Engineer: The surface our nanobody covers is a patch of helices and adjoining loops, with both hydrophobic and acidic side chains. It belongs to a putative pterin-4-alpha-carbinolamine dehydratase from an Elusimicrobiota bacterium, possibly just one domain of it.

The target sequence is: MESAQKELSELADLEFTPYHPGSPIPQDEGLSIILDQLGGGWSIDAKRRLVKEFRFKDFREALAFADRVGEFAESVHHHPEITVGWGFAKVSVWTHAIDGLCESDFVFAAKVDALE

The starting nanobody is: EVQLQASGGGLVQAGGSLRLSCAASGRTSSNYVMAWFRQAPGKEREFVTAISYRRGSTSYTDSVKGRFTISRDNAKNTVYLEMNSLKPEDTAVYYCATPASPLNLIVLSESGYAYWGQGTQVTVSS

Predicted structure:
Amino acid sequence: MESAQKELSELADLEFTPYHPGSPIPQDEGLSIILDQLGGGWSIDAKRRLVKEFRFKDFREALAFADRVGEFAESVHHHPEITVGWGFAKVSVWTHAIDGLCESDFVFAAKVDALE
Amino acid sequence: EVQLQASGGGLVQAGGSLRLSCAASGRTSSNYVMAWFRQAPGKEREFVTAISYRRGSTSYTDSVKGRFTISRDNAKNTVYLEMNSLKPEDTAVYYCATPASPLNLIVLSESGYAYWGQGTQVTVSS
């Protein structure tokens, strides 16, 4: 049974490794299993991007979270799209070089969960 | 060091059922994908099914969908494969496997798995 409370994935403890030619690329048939290795709330959209909406009490808290994600993104040189509104921040991450997902994206997502 | 012990194989007539078990030891966490592969005589080892840890998402090779069900008991660090409506084509040595890392990107191929059980023979007679 999936827990309703925040539970961080062990993937957050992995070292971030940037994509390189030859890096493993997941097969579509395995994506649901791979996605389940993350904490709850992440999904893969039609453009093969890893997406999660984070909820906050107001705009100030959402913006502060987005700033923490931005600082992390700069530190690993891996950049998501971030949308901020009243009470939410949506993070969308993928690897541009392959127009899809690899290890970097899943580790990134797991570490973003730890910023909340 | 992780060790996997597969059991429950045997001889069964076509249309019959078997339940395989794979117990893991040497690792206290069950935060890993578990998978079953099989190897028929003269063939390469092939993916059969896998199950995730957190929400129990599953994947099955097409030839076993609707007939095989994978499940897990995290308290016992054990995964099961219920095989129904068995066919002679299901005859193989069945292996359980698990990756070295909580992140397994290559779920459907041998290369995604680091630890393997010894296997258990399933023989389906006509």

Analyst: All structures and outcomes here are computed, and none is confirmed by experiment. Numbering runs sequentially along each chain, without an antibody scheme. Each variant is compared with the parent sequence, the best design up to that point.

Engineer: Take A50L, R54V and S57F in CDR2. A50 grazes target I33, R54 meets target D36, Q37 and the L38 backbone, and S57 touches I33 and hydrogen-bonds to D36.

Analyst: The variant scores far below the parent. F57 lies against target E29, S32 and I33 without serine's bonds to D36, V54 reaches only D36, and L50 gains nothing. Lost polar contacts may contribute, but no replacement is isolated.

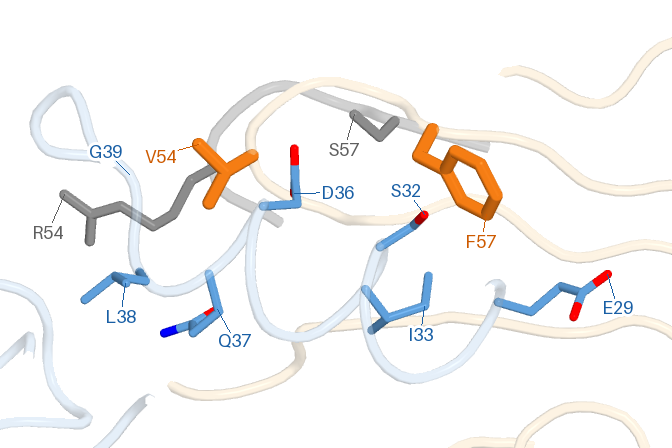
R54V and S57F near target E29, S32, I33, D36 and Q37, with old side chains gray, new ones orange and target residues blue. Throughout, dashed lines are the polar contacts of just the one model drawn; some don't hold up in repeat predictions, and the text doesn't count them.

Engineer: What about A50Y, P102Y and L108N? In CDR3, P102 rests on target E10, and L108 on target Q27 and E29.

Analyst: They are predicted to be strongly deleterious, and the nanobody has no reliable placement. Crowding by the tyrosines or loss of leucine's packing could be responsible.

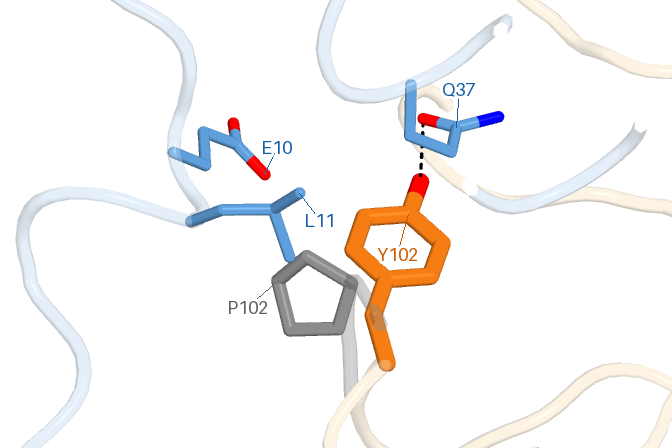
P102Y with target E10, L11 and Q37.

Engineer: And P102R with L103M? Besides proline's contact with target E10, this affects L103, which sits among target L11, L14, E103 and F106.

Analyst: The pair underperforms in silico. R102 forms salt bridges with target E7 and E10, while M103 trades E103 and F106 for Q37 and L38. Exposed salt bridges may not repay that shift in packing.

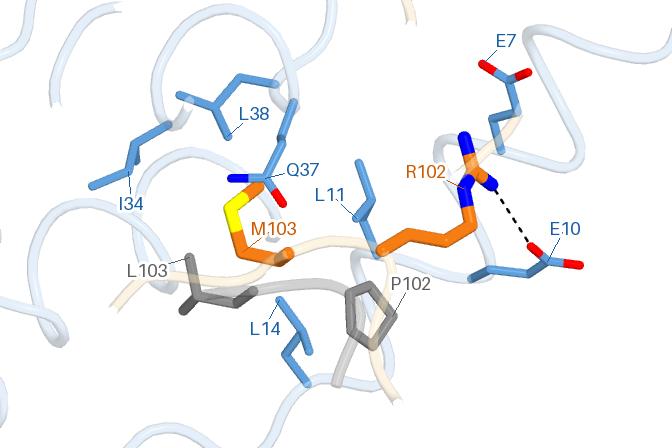
P102R and L103M with target E7, E10, L11, L14, Q37 and L38.

Engineer: How does P102L fare alone, at that same contact with target E10?

Analyst: It is predicted to be neutral, so the parent stays. Leucine keeps E10 and adds target L14, while binder N31 loses E10. Proline itself appears dispensable.

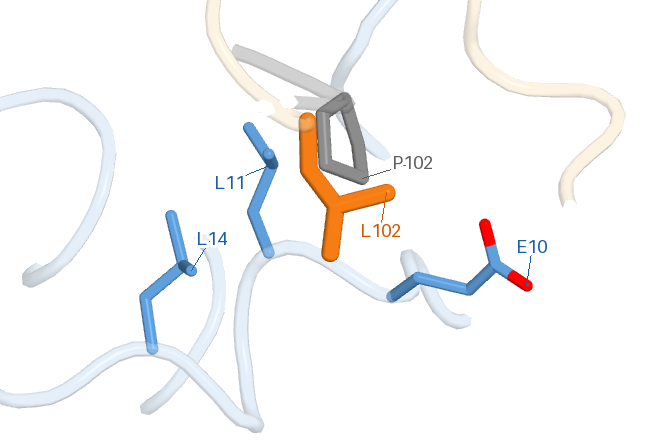
P102L with target E10, L11 and L14.

Engineer: Consider S52H, L103Q and L105Q. S52 touches target I33 and hydrogen-bonds to D36. Both leucines meet target E103 and F106, and L105 also meets I34.

Analyst: The modelled interface deteriorates sharply, leaving no dependable binding geometry. Polar glutamines probably suit this hydrophobic patch poorly, though histidine could also crowd position 52.

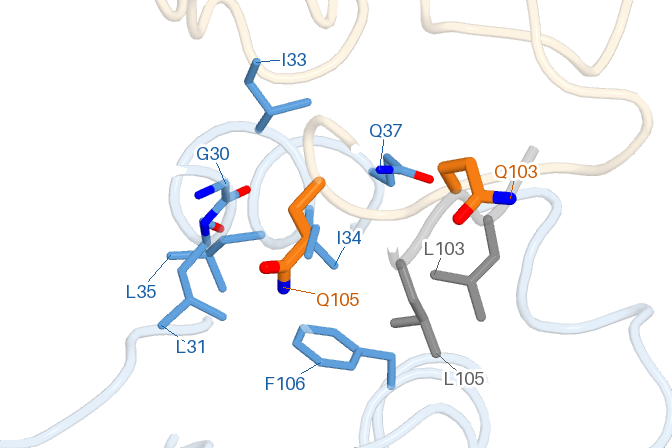
L103Q and L105Q, laid onto the parent's pose, with target I33, I34, Q37 and F106.

Engineer: What does R55L do? This CDR2 arginine has a salt bridge to target D36 and bonds to the backbone of L35 and L38.

Analyst: The variant scores level with the parent and is not kept. L55 still rests against D36 and makes a backbone hydrogen bond to it, so the positive charge seems unnecessary.

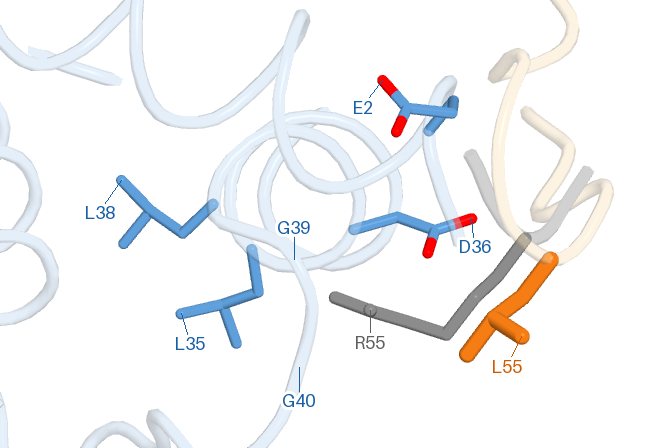
R55L with target L35, D36 and L38.

Engineer: And N104R, where the CDR3 backbone hydrogen-bonds to target Q37?

Analyst: This is expected to be a much weaker binder. R104 only brushes target I34 and Q37, and the bond disappears. A long, charged side chain may pull the loop out of position.

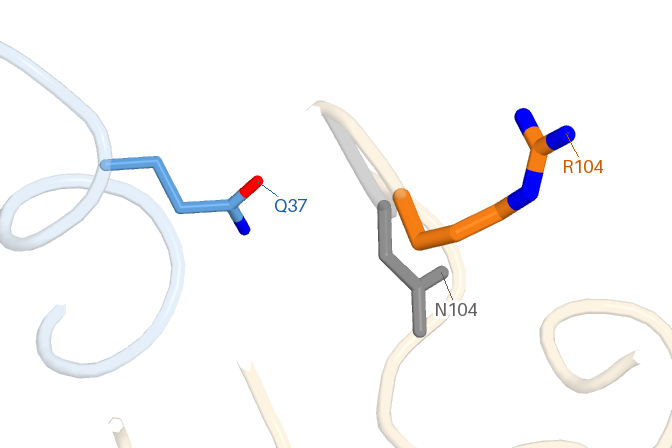
N104R with target Q37.

Engineer: Take N31R, R54S and V107L together. N31 in CDR1 bonds to target E10, R54 spans target D36 to L38, and V107 in CDR3 covers target I33 and I34.

Analyst: The combination is predicted to be neutral and is set aside. R31 hardly reaches the target, S54 bonds to the D36 backbone, and L107 keeps both isoleucines and adds G30. Either each is tolerated or their effects cancel.

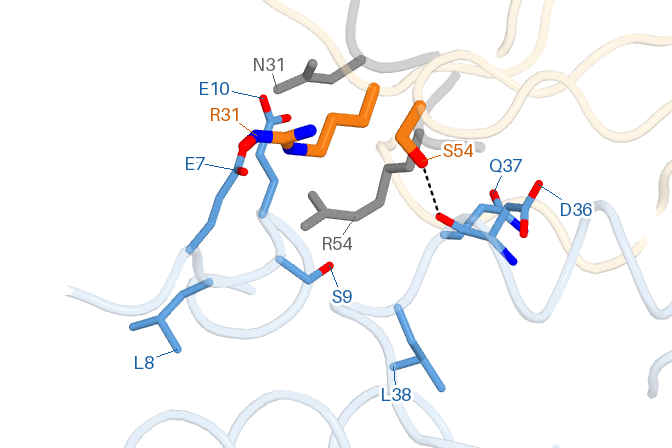
N31R and R54S with target E7, E10, D36, Q37 and L38.

Engineer: What about N104L, again at the backbone bond to target Q37?

Analyst: It outperforms the parent in silico and is carried forward. The bond persists, and binder S59 gains one to the target E29 backbone. Leucine adds no contact of its own, so an effect on loop shape is only a guess.

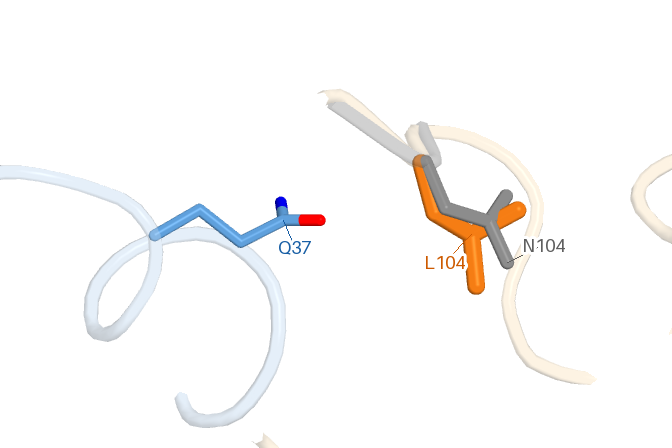
N104L with target Q37.

Engineer: How about A50W and S57K? A50 skims target I33, and S57 hydrogen-bonds to target D36.

Analyst: The variant scores far below the new parent, with no trustworthy docking arrangement. Every enlargement of A50 so far accompanies a large drop, which suggests limited room, but other replacements always come with it.

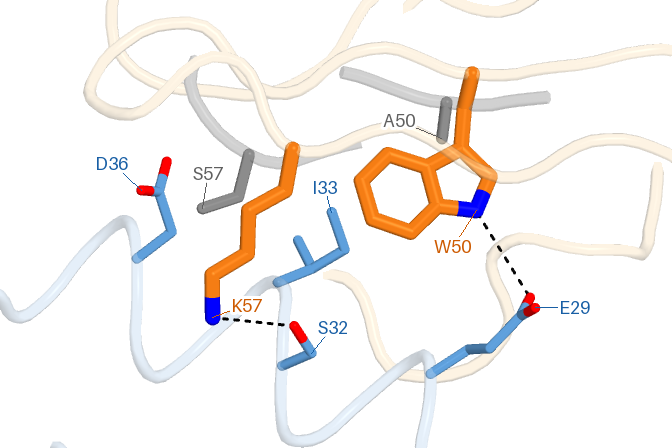
A50W and S57K with target E29, S32, I33 and D36.

Engineer: And R55L with V107T? In this parent, R55 has salt bridges to target E7 and D36, and V107 covers target G30, I33 and I34.

Analyst: The pair is predicted to be strongly deleterious. L55 still touches D36, but T107 has no lasting contact, binder L104 loses its bond to Q37, and binder L105 loses F106. Since R55L is neutral in the earlier parent, the likelier cause is threonine's hydroxyl facing a hydrophobic surface.

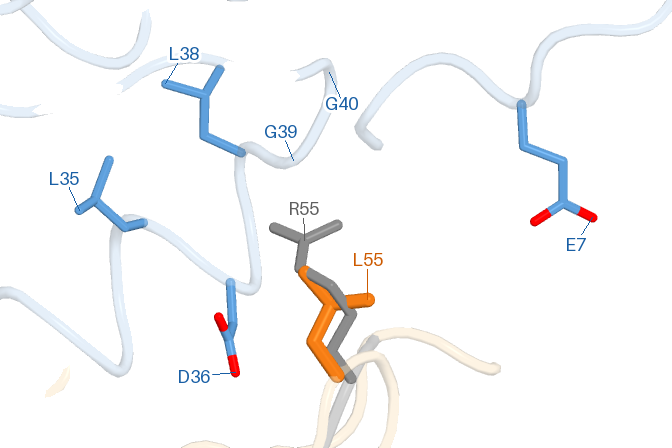
R55L with target E7, D36 and L38.

Engineer: What happens with S52G and L104T? S52 meets target I33 and D36, and L104 holds the backbone bond to target Q37.

Analyst: The variant scores about the same and is not adopted. T104 keeps that bond. G52 makes little contact, but the backbones of binder Y53 and R54 now bond to D36, perhaps compensating.

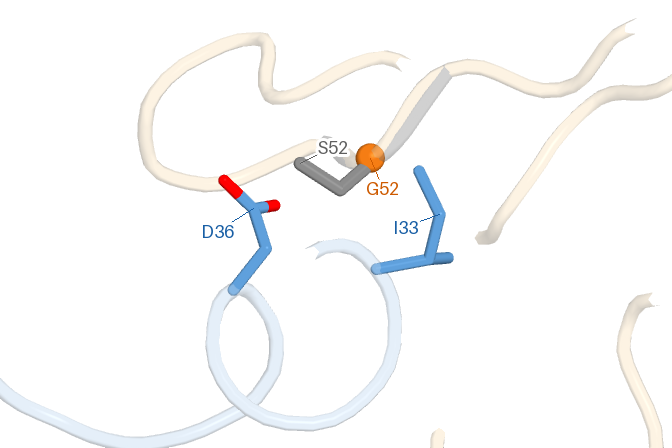
S52G with target I33 and D36.

Engineer: And Y53R, where the CDR2 tyrosine leans on target Q37?

Analyst: It is predicted to be neutral, leaving the parent unchanged. R53 finds no stable partner, which suggests the ring's contact contributes little.

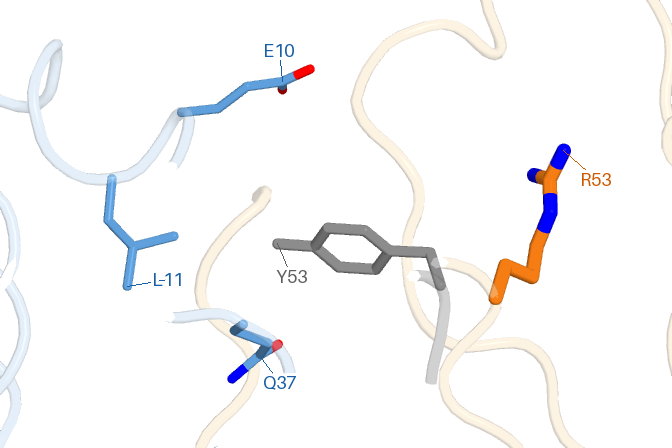
Y53R with target E10, L11 and Q37.

Engineer: Consider L105I and I106S in CDR3. L105 now touches target P24, E103 and F106, and I106 touches P24.

Analyst: The modelled interface improves, and both enter the parent sequence. I105 keeps those partners and adds target I25, P26 and I34, while S106 only skims P24. Isoleucine's branching may fit this hollow better, though the smaller neighbor could also help.

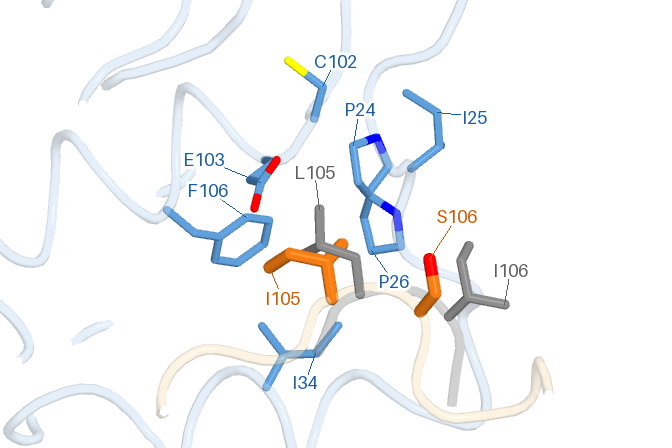
L105I and I106S with target P24, I25, P26, I34, E103 and F106.

Engineer: What about S29F, Y32R and R55D? In CDR1, S29 has no consistent contact and Y32 grazes target E10. R55 has its salt bridge to target D36.

Analyst: This is expected to be a stronger binder, and all three are kept. Neither F29 nor R32 settles against the target. D55 retains a backbone bond to D36 despite their like charges. Binder R54 gains contacts with D36 and Q37, while S57 loses its bonds to D36. These contacts do not readily explain the gain.

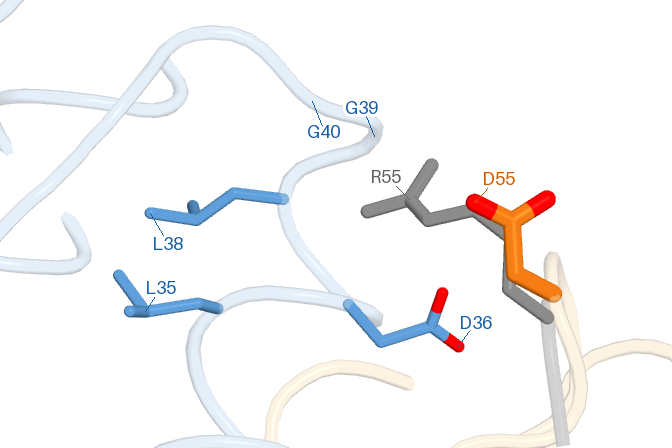
R55D with target L35, D36 and L38.

Engineer: And S52R, Y53W and I105M? S52 meets target I33 and D36, Y53 meets target Q37, and I105 fills the hollow by target P26, I34 and F106.

Analyst: The variant underperforms severely in silico, and its placement is uncertain. As with histidine, a large residue at 52 may not fit, but the other replacements could share the blame.

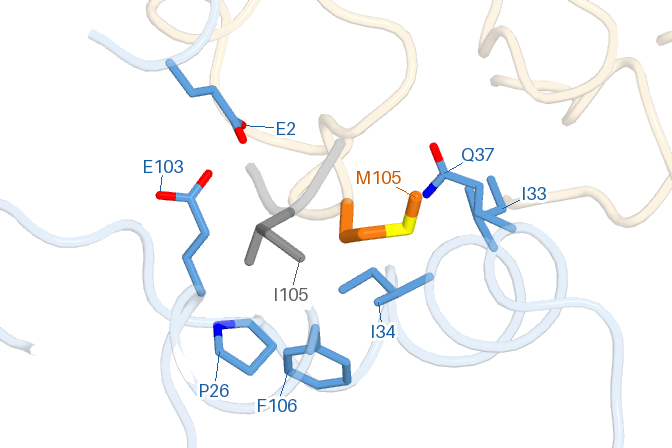
I105M, laid onto the parent's pose, with target P26, I34, E103 and F106.

Engineer: What does S59L do? This CDR2 serine hydrogen-bonds to the backbone of target E29.

Analyst: It scores on a par with the parent and is not retained. Leucine rests against E29 instead, apparently an even trade.

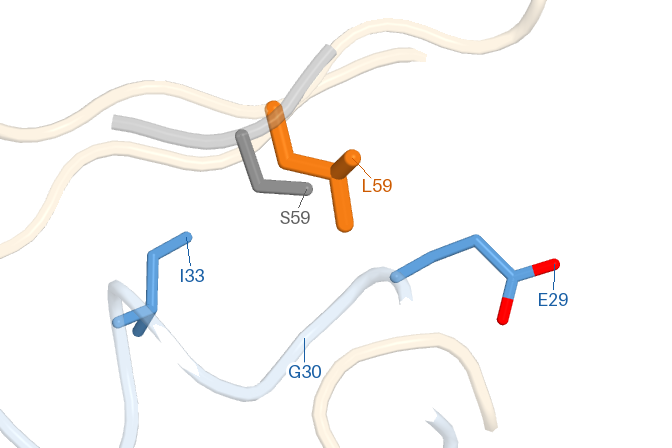
S59L with target E29, G30 and I33.

Engineer: Which design comes out best overall?

Analyst: The one carrying S29F, Y32R, R55D, N104L, L105I and I106S. It scores far above the start, with a confidently predicted interface.

Its sequence is: EVQLQASGGGLVQAGGSLRLSCAASGRTFSNRVMAWFRQAPGKEREFVTAISYRDGSTSYTDSVKGRFTISRDNAKNTVYLEMNSLKPEDTAVYYCATPASPLLISVLSESGYAYWGQGTQVTVSS

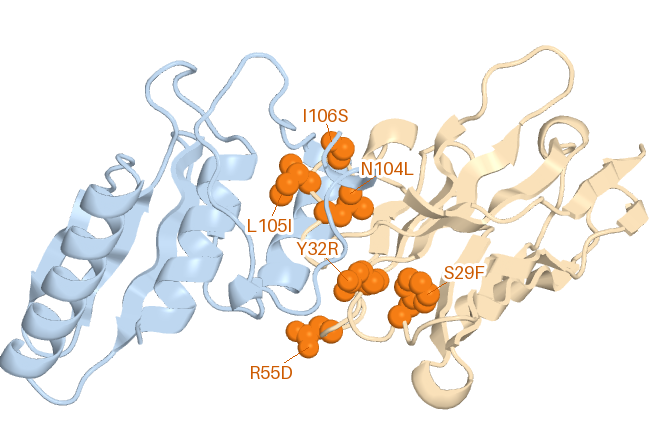
The final complex, with the target pale blue, the binder pale orange and side chains that differ from the start as orange spheres.

Engineer: So what does this target want from a binder?

Analyst: The predictions favor a hydrophobic CDR3. That means leucine at 103 against target L14 and F106, isoleucine at 105 between target P26, I34 and F106, and valine or leucine at 107 over target I33 and I34. Binder L108 covers target Q27 and E29. Position 104 should preserve its backbone bond to target Q37, with leucine favored, threonine apparently tolerated and arginine avoided.

CDR2 wraps around target D36, yet the predictions do not require a positive charge at 55, and positions 53 and 59 accept changes. They lean against polar residues at 103, 105 and 107, and against bulk at 50, 52 and 57, although those warnings all come from combined replacements.